The target is a cysteine methyltransferase from Actinomycetes, and the sequence shown may be only one domain of it. The binder is a nanobody of 119 residues. Every structure and every outcome described here was computed; none comes from a laboratory measurement.

Target sequence: MERVREPDEFAERVLDLVERIPPGMVMSYGDVAEYLGEGGPRQVGRVMSLWGGGVPWWRVIRADGSAPPGHEARARAHWREEGTALRGDRVDMRHARWPGP

Starting binder sequence: QVQLVESGGGLVQAGGSLRLSCAASGSIGRILQMGWYRQAPGKQRELVATINSRGEIYYADSVKGRFTISRDNAKNTVYLQMNSLKPEDTAVYYCRHVMERGDDGIPYWGQGTQVTVSS

Co-folded model of the target and the binder:
């Protein structure tokens, strides 16, 4: 009998990486895909949309430093509490970007 | 005008301990995060430890269990207790504060303090 691997192995890898992003640091969707060597920003975005509510989702953002649509105020509250470097309503990606473990 | 001044660096034998301090002075805004970074020769500056306004703490994997970050909010000072030091910990250690400036969160850096761990 052949052992079947769990569905969503990519999703598990995304969520596991997001859990390790330090408070006050961020990755873009593309940064996550690049670190994992699999998928792209769209696929990471889909994982975050479907299962991201249980991880520090505000640490995964657009490359321009903006929050996921519809969650701007909640993301900004988390960023301020964590001391994330900010320029106005966006994360300052030059100072807050985490390269991965 | 903000000044961050590190102290407590020096030369220590492997297995030893050092305690770093970093005091902020000048036009101090609300401090959102305090932290320590380090840079060894020929390497990129790396995050070591942070503590935010809620007291949430982060440590890099390479220092977990050996280093302890703490703060004294009344003195705008962050500390790094470094135990069980290894030659790989040799670096210039920089403190960093992120301060609220209007809608911005602006990082400020100290000048750095040298830590050298001999075998």
């Amino acid at each position: 009998m052949e052992r079947v691997r769990e569905p969503d192995e990519f999703a598990e890898r995304v969520l596991d990486l997001v859990e390790r992003i330090p408070p006050g640091m961020v990755m873009s969707y593309g940064d996550v895909a690049e670190y994992l060597g699999e998928g792209g920003p769209r696929q990471v975005g889909r994982v975050m949309s479907l299962w991201g509510g249980g991880v520090p989702w505000w640490r995964v953002i657009r490359a321009d430093g903006s929050a996921p649509p519809g969650h701007e105020a909640r993301a900004r509250a988390h960023w301020r509490e964590e001391g994330t470097a900010l320029r106005g309503d966006r994360v300052d990606m030059r100072h807050a970007r985490w390269p991965g473990p | 005008q903000v000044q961050l001044v590190e102290s407590g660096g020096g030369l220590v034998q492997a297995g030893g301990s050092l305690r770093l301090s970093c005091a902020a002075s000048g036009s101090i805004g609300r401090i959102l995060q305090m932290g320590w970074y380090r840079q060894a020769p020929g390497k990129q500056r790396e995050l070591v430890a942070t503590i935010n306004s809620r007291g949430e703490i982060y440590y890099a994997d390479s220092v977990k269990g050996r280093f302890t970050i703490s703060r004294d909010n009344a003195k705008n000072t962050v500390y790094l207790q470094m135990n069980s030091l290894k030659p790989e910990d040799t670096a210039v250690y920089y403190c960093r504060h992120v301060m609220e400036r209007g809608d911005d969160g602006i990082p400020y850096w100290g000048q750095g303090t040298q830590v050298t761990v001999s075998s």

Residues are numbered sequentially along each chain, so the nanobody numbers do not follow an antibody scheme.

The site on the target combined two loops with neighboring helical residues. One loop ran from P22 to M25 and offered two prolines. The other ran from G83 to G88 and offered small residues, exposed backbone and R87. Beside them lay the helical residues R20, R80, E81, E82 and H95. The surface was therefore mixed: acidic at E81 and E82, basic at R80 and R87, and nonpolar at the prolines, A85 and L86.

In the starting model, CDR2 of the binder lay over the prolines and the acidic pair, while CDR3 ran along the G83 to G88 loop. The starting binder was the first parent sequence, and each step below was compared with the parent sequence of its moment.

## Step 1: R96->E, D103->Y, P107->F

All three substitutions fell in CDR3 of the binder. In the parent sequence, the R96 side chain hydrogen-bonded to the backbone of target H95, D103 lightly touched R80, L86 and G88, and P107 packed against A85 and H95. For this binder, the combined substitutions were predicted to hinder binding severely, and the parent sequence was kept. The model gave no reliable placement for the new side chains, so their contacts could not be read. One plausible factor was the bulk of the two added aromatic rings, but the step did not separate the three changes.

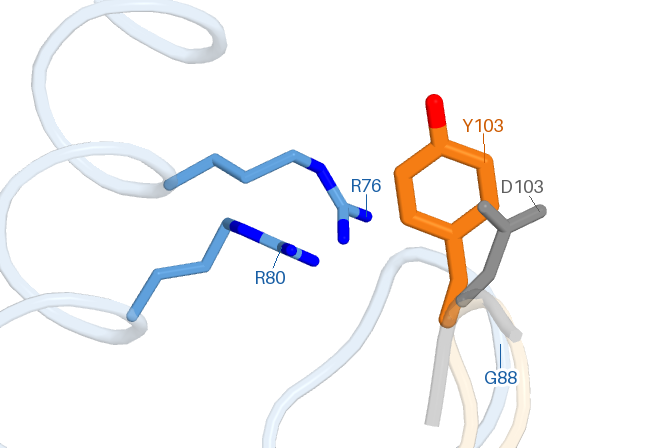
Close-up of D103->Y on the binder, with the old side chain in gray, the new one in orange and target residues R76, R80 and G88 in blue. Throughout, dashed lines are the polar contacts of just the one model drawn; the text counts only contacts that most of the models share.

## Step 2: Y58->H, D104->L, G105->N

Y58, in CDR2, packed on target P22 and P23. In CDR3, the D104 side chain hydrogen-bonded to the backbone of G88, and G105 paired backbone to backbone with L86. The triple substitution yielded a binder predicted to grip the target far less firmly than the parent sequence, which stayed in place. Again the new contacts could not be read with confidence. Leucine cannot form the side-chain hydrogen bond that D104 made, which may have contributed, though the blame cannot be assigned among the three.

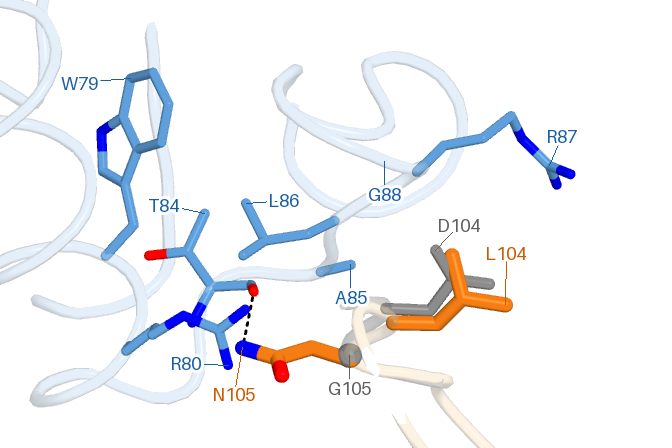
Close-up of G105->N and D104->L on the binder, with target residues W79, R80, T84, A85, L86, R87 and G88.

## Step 3: Q33->N, E56->R, G105->V

Q33, in CDR1, hydrogen-bonded through its side chain to the backbone of target E82 and packed on G83. E56, in CDR2, packed on P23 but sat near the like-charged E82. G105 held its backbone pairing with L86. When the three substitutions were modeled together, the complex with the target was predicted to be more stable, a plain improvement, and the triple variant became the parent sequence.

N33 kept the packing on G83 without the hydrogen bond, R56 only grazed E81, and V105 kept the backbone pairing while adding side-chain packing on L86. Elsewhere, the N52 side chain now hydrogen-bonded to the backbone of E81, while R96 lost its bond to H95. Removing a negative charge near E82 and adding a nonpolar side chain beside L86 both suited the surface, but neither was shown to be the cause.

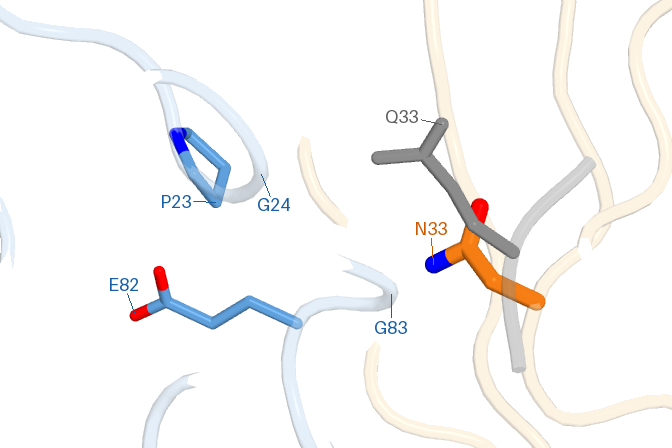
Close-up of Q33->N on the binder, with target residues P23, G24, E82 and G83.

## Step 4: Y58->E

This single substitution was in CDR2, where Y58 of the parent sequence packed on target P23. Y58->E deserved a look because it was predicted to impair binding, by a plain margin, and the parent sequence was retained. E58 still packed on P23, and R96 gained a side-chain hydrogen bond to the backbone of G83. The likely cost was the exchange of an aromatic ring for a charged carboxylate against a nonpolar proline.

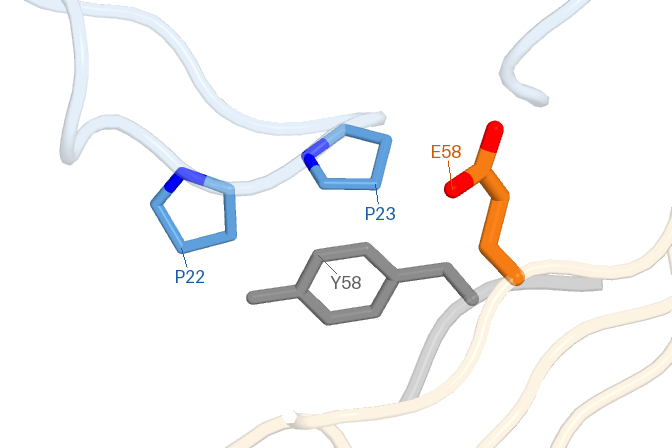
Close-up of Y58->E on the binder, with target residues P22 and P23.

## Step 5: N52->R

N52, also in CDR2, hydrogen-bonded through its side chain to the backbone of target E81. With N52->R, the binder was predicted to hold the target far less firmly, and the parent sequence was unchanged. No dependable position emerged for R52. Its positive charge might have been expected to suit the nearby E81 and E82, so charge alone did not account for the result; the greater length of arginine may have been hard to fit.

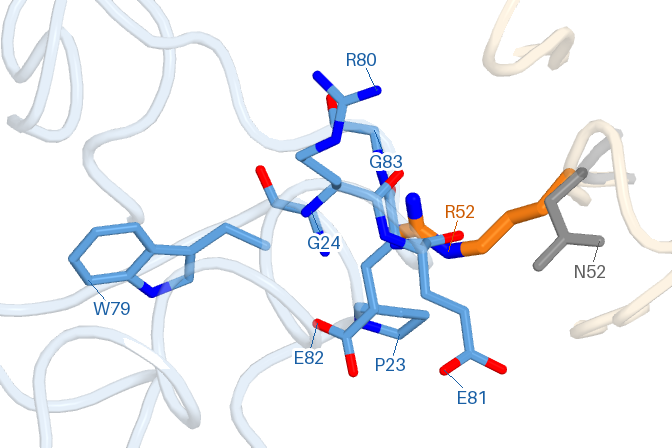
Close-up of N52->R on the binder, laid onto the earlier design's pose, with target residues P23, G24, W79, R80, E81, E82 and G83.

## Step 6: R54->K, Y58->L, R96->T

Before these substitutions, R54 in CDR2 made slight contact with target E81, Y58 packed on P23, and R96 in CDR3 lightly touched G83. For this binder, the combination was predicted to hinder binding strongly, and the parent sequence was kept. K54 still brushed E81 and L58 still packed on P23, but T96 had no lasting contact with the target. N33 also lost its packing on G83, while D103 gained a backbone hydrogen bond to R76 and V105 packed on A85. Threonine is much shorter than arginine, which may explain the lost contact at position 96, but not necessarily the whole drop.

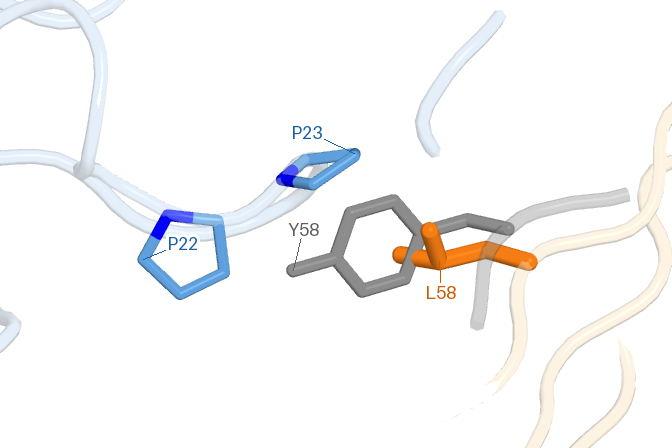
Close-up of Y58->L on the binder, with target residues P22 and P23.

## Step 7: D104->T

D104, in CDR3, packed on target R87 and hydrogen-bonded through its side chain to the backbone of G88. D104->T yielded a binder predicted to grip the target less firmly than the parent sequence, a plain loss, and it was not carried forward. T104 still packed on R87 but no longer bonded to G88, while V105 picked up packing on A85. The lost hydrogen bond, together with the loss of a negative charge beside R87, offered a likely reason.

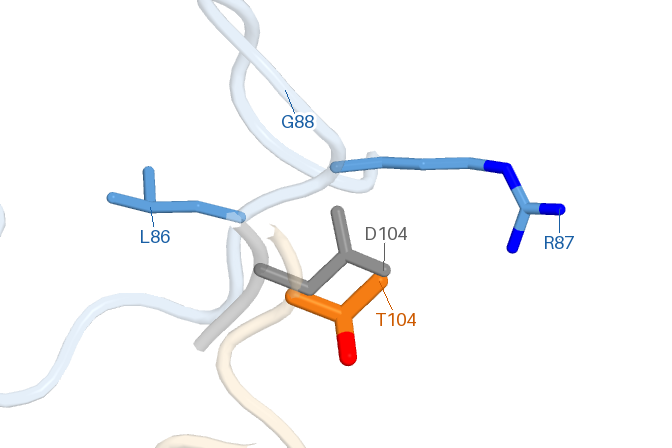
Close-up of D104->T on the binder, with target residues L86, R87 and G88.

## Step 8: N52->H

The substitution returned to position 52, where the N52 side chain still bonded to the backbone of target E81. When N52->H was modeled, the complex with the target was predicted to be strongly destabilized, and the parent sequence stood. H52 kept the hydrogen bond and also packed on E81 and E82. E100 and V105 gained packing on R80 and A85, whereas N33 lost its packing on G83. Judged by contacts alone, the variant did not look poor, so the contacts did not explain the size of the loss.

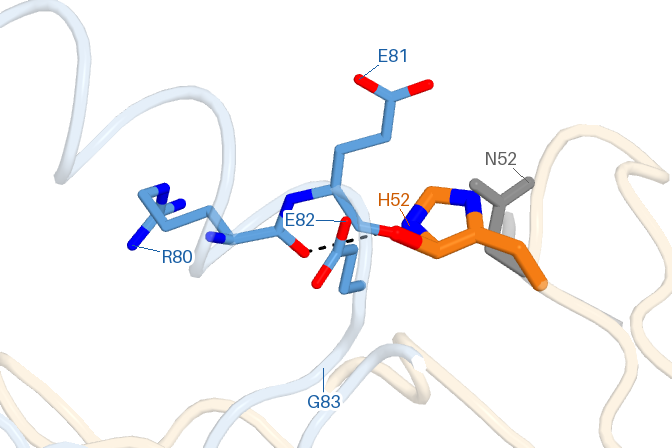
Close-up of N52->H on the binder, with target residues R80, E81, E82 and G83.

## Step 9: N52->K

The same N52 was replaced, with the same bond to the backbone of target E81 at stake. N52->K was worth noting because it was predicted to impair binding severely, leaving the parent sequence as it was. The model did not place K52 reliably. As with arginine, a positive charge near two glutamates brought no predicted benefit; a long, flexible side chain may simply have suited this position poorly.

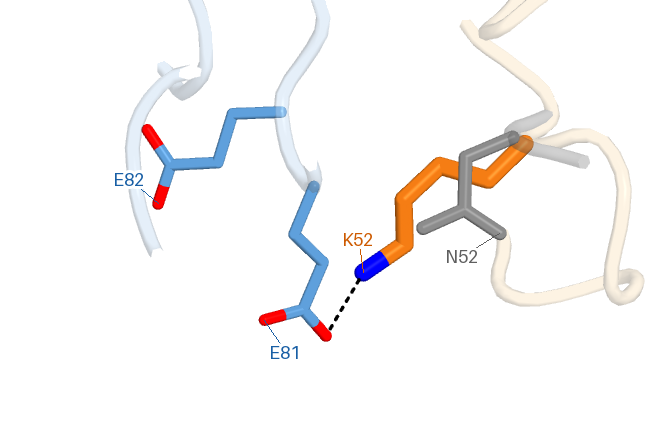
Close-up of N52->K on the binder, with target residues E81 and E82.

## Step 10: N52->V

Here N52, with its side-chain bond to the backbone of target E81, gave way to a compact nonpolar residue. With N52->V, the binder was predicted to hold the target more firmly, a plain gain, and the variant became the parent sequence. V52 gave up the hydrogen bond and packed on P23 and E82. Around it, L32 packed on G83 and R56 formed a salt bridge with E82, although R56 also lay near the like-charged target R59. Q44 lost its packing on P99. The nonpolar match between valine and P23 was a reasonable explanation.

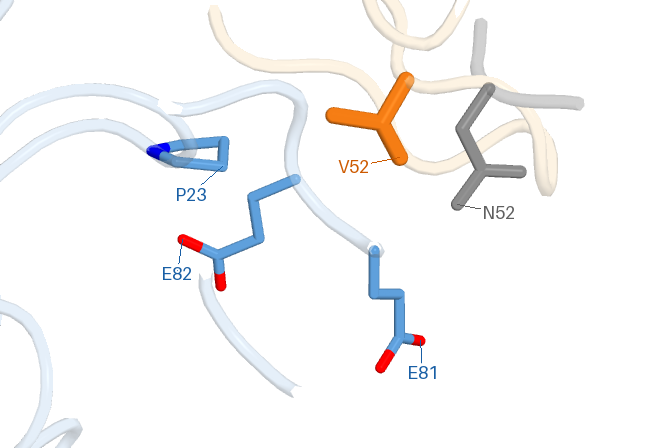
Close-up of N52->V on the binder, with target residues P23, E81 and E82.

## Step 11: T50->G, V52->A, Y58->F

All three residues belonged to CDR2. T50 lightly touched target P23, V52 packed on P23 and E82, and Y58 packed on P22 and P23. For this binder, the joint substitutions were predicted to hinder binding by a large margin, and the parent sequence remained. G50 made no lasting contact, A52 merely grazed E81, and F58 kept its packing on both prolines. R96 lost its bond to the backbone of H95. The smaller side chain at position 52 probably filled less space against P23, but the step did not isolate that effect.

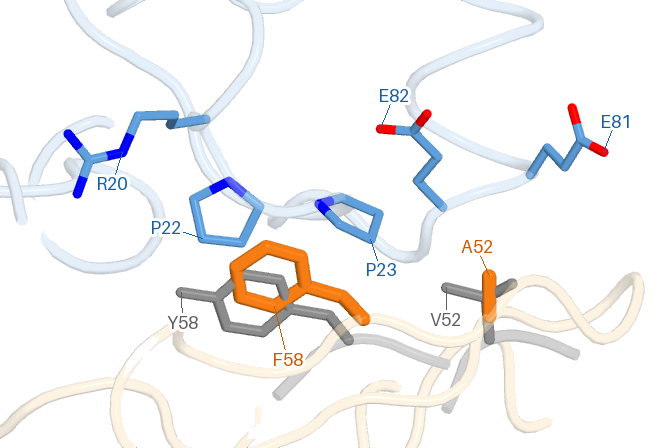
Close-up of Y58->F and V52->A on the binder, with target residues R20, P22, P23, E81 and E82.

## Step 12: T50->S, S53->L, R56->T

These substitutions were again in CDR2. T50 lightly touched target P23, S53 lightly touched E81, and R56 formed a salt bridge with E82 while lying close to R59. The triple substitution yielded a binder predicted to grip the target more firmly than its predecessor, a plain improvement, and it became the parent sequence. S50 kept its light touch on P23, L53 had no steady contact, and T56 grazed P23. The salt bridge was gone, but so was the like-charge approach to R59, which may have offset its loss. The separate contributions remained unknown.

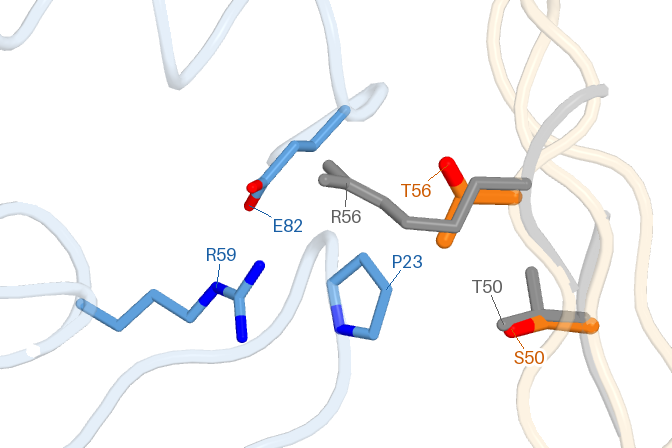
Close-up of R56->T and T50->S on the binder, with target residues P23, R59 and E82.

## Step 13: E100->R, V105->I, P107->L

In CDR3, E100 formed a salt bridge with target R80. V105 packed on G83, T84, A85 and L86 while pairing through its backbone with L86, and P107 packed on H95. When the three substitutions were modeled, the complex with the target was predicted to be greatly destabilized, and the parent sequence was kept. The new contacts could not be assigned with confidence. Arginine at position 100 would place a positive charge where E100 had faced the positive R80, a likely but unisolated problem.

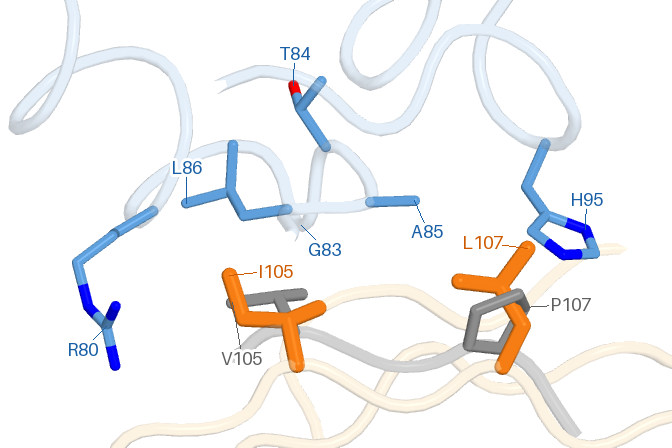
Close-up of V105->I and P107->L on the binder, laid onto the earlier design's pose, with target residues R80, G83, T84, A85, L86 and H95.

## Step 14: L32->D

L32, in CDR1, packed on target R80 and G83. L32->D merited attention because it was predicted to impair binding severely, and the parent sequence did not change. D32 found no steady partner, despite its charge being opposite to that of R80, and the backbone hydrogen bond from G102 to R80 also disappeared. The shorter, polar side chain probably could not replace leucine's packing.

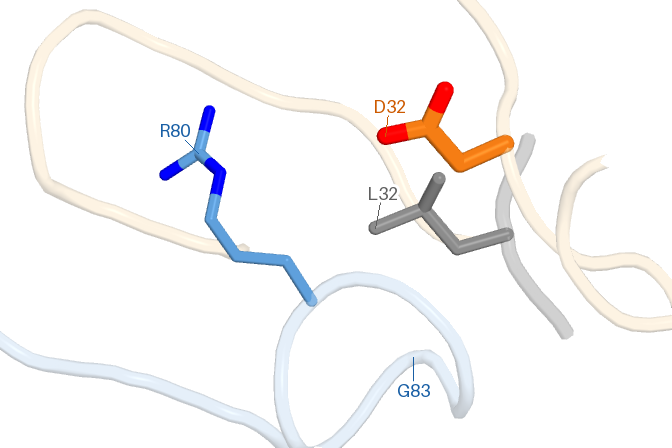
Close-up of L32->D on the binder, with target residues R80 and G83.

## Step 15: D104->F

By this point D104 packed on target R87, formed a salt bridge with it, and hydrogen-bonded through its side chain to the backbone of G88. With D104->F, the binder was predicted to hold the target less firmly, by a plain margin, and the substitution was not kept. F104 still packed on R87, and D103 gained a backbone pairing with G88. Phenylalanine, however, could supply neither the salt bridge nor the side-chain hydrogen bond, the likeliest reason for the decline.

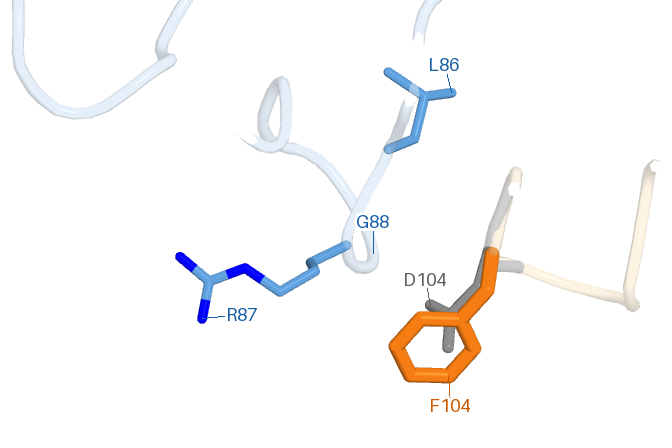
Close-up of D104->F on the binder, with target residues L86, R87 and G88.

## Step 16: V98->E

V98, in CDR3, packed on target G83. For this binder, V98->E was predicted to hinder binding severely, and the parent sequence was retained. E98 had no trustworthy placement in the model. A charged side chain was probably a poor substitute for valine at a contact made by nonpolar packing.

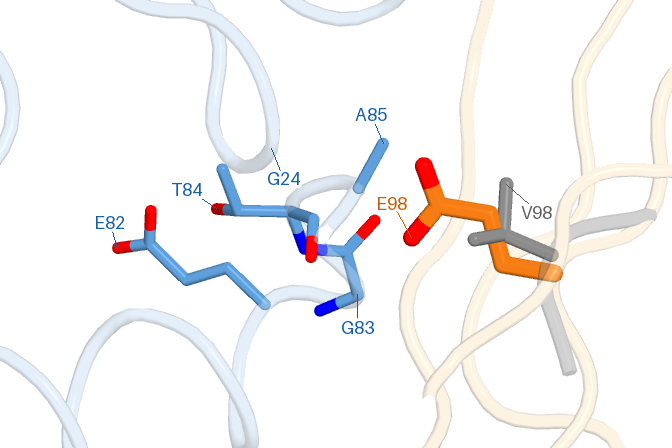
Close-up of V98->E on the binder, laid onto the earlier design's pose, with target residues G24, E82, G83, T84 and A85.

## The best design and what the target favored

The best design overall was the parent sequence left by step 12. It carried Q33->N, T50->S, N52->V, S53->L, E56->T and G105->V relative to the start, and its predicted advantage over the start was large.

Final binder sequence: QVQLVESGGGLVQAGGSLRLSCAASGSIGRILNMGWYRQAPGKQRELVASIVLRGTIYYADSVKGRFTISRDNAKNTVYLQMNSLKPEDTAVYYCRHVMERGDDVIPYWGQGTQVTVSS

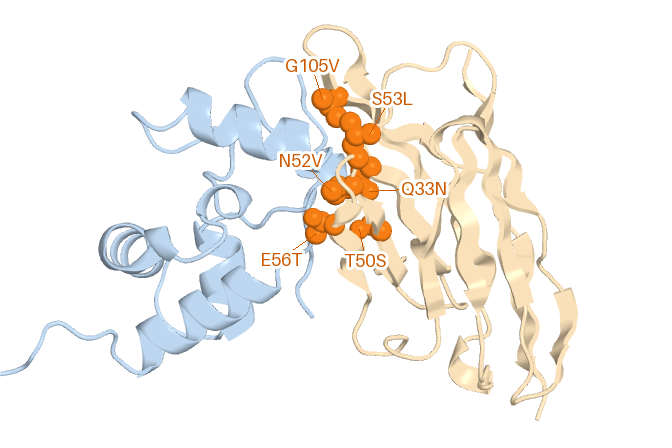
The whole final complex, with the target in pale blue, the binder in pale orange and the side chains that differ from the start shown as orange spheres.

Against the proline loop, the predictions favored an aromatic residue at binder position 58 and a compact nonpolar one at 52. Glutamate at 58 was worse on its own; histidine, leucine and phenylalanine appeared only in losing combinations, so their individual effects are uncertain. At 52, valine surpassed asparagine, while arginine, lysine and histidine each fared much worse, despite the acidic residues nearby.

Around G83, the predictions favored keeping L32 and V98 nonpolar, since an acidic replacement at either was costly. Along the next stretch of loop, D104 appeared valuable for its charge toward R87 and its bond to the backbone of G88; neither threonine nor phenylalanine matched it. Valine at 105 packed well beside L86, though its benefit was never isolated.

The final model also kept R54 paired with E81, E100 with R80, and D61 with R20, while N33 and R96 bonded to the backbones of E82 and H95. These contacts seem sensible to preserve, but no single substitution tested them. At position 56, arginine and then threonine arrived within improving combinations, so the case against the original glutamate near E82 is suggestive only. Overall, the predictions favor matching charge at R80, E81 and R87, keeping nonpolar packing at the prolines and G83, and avoiding long charged side chains at position 52.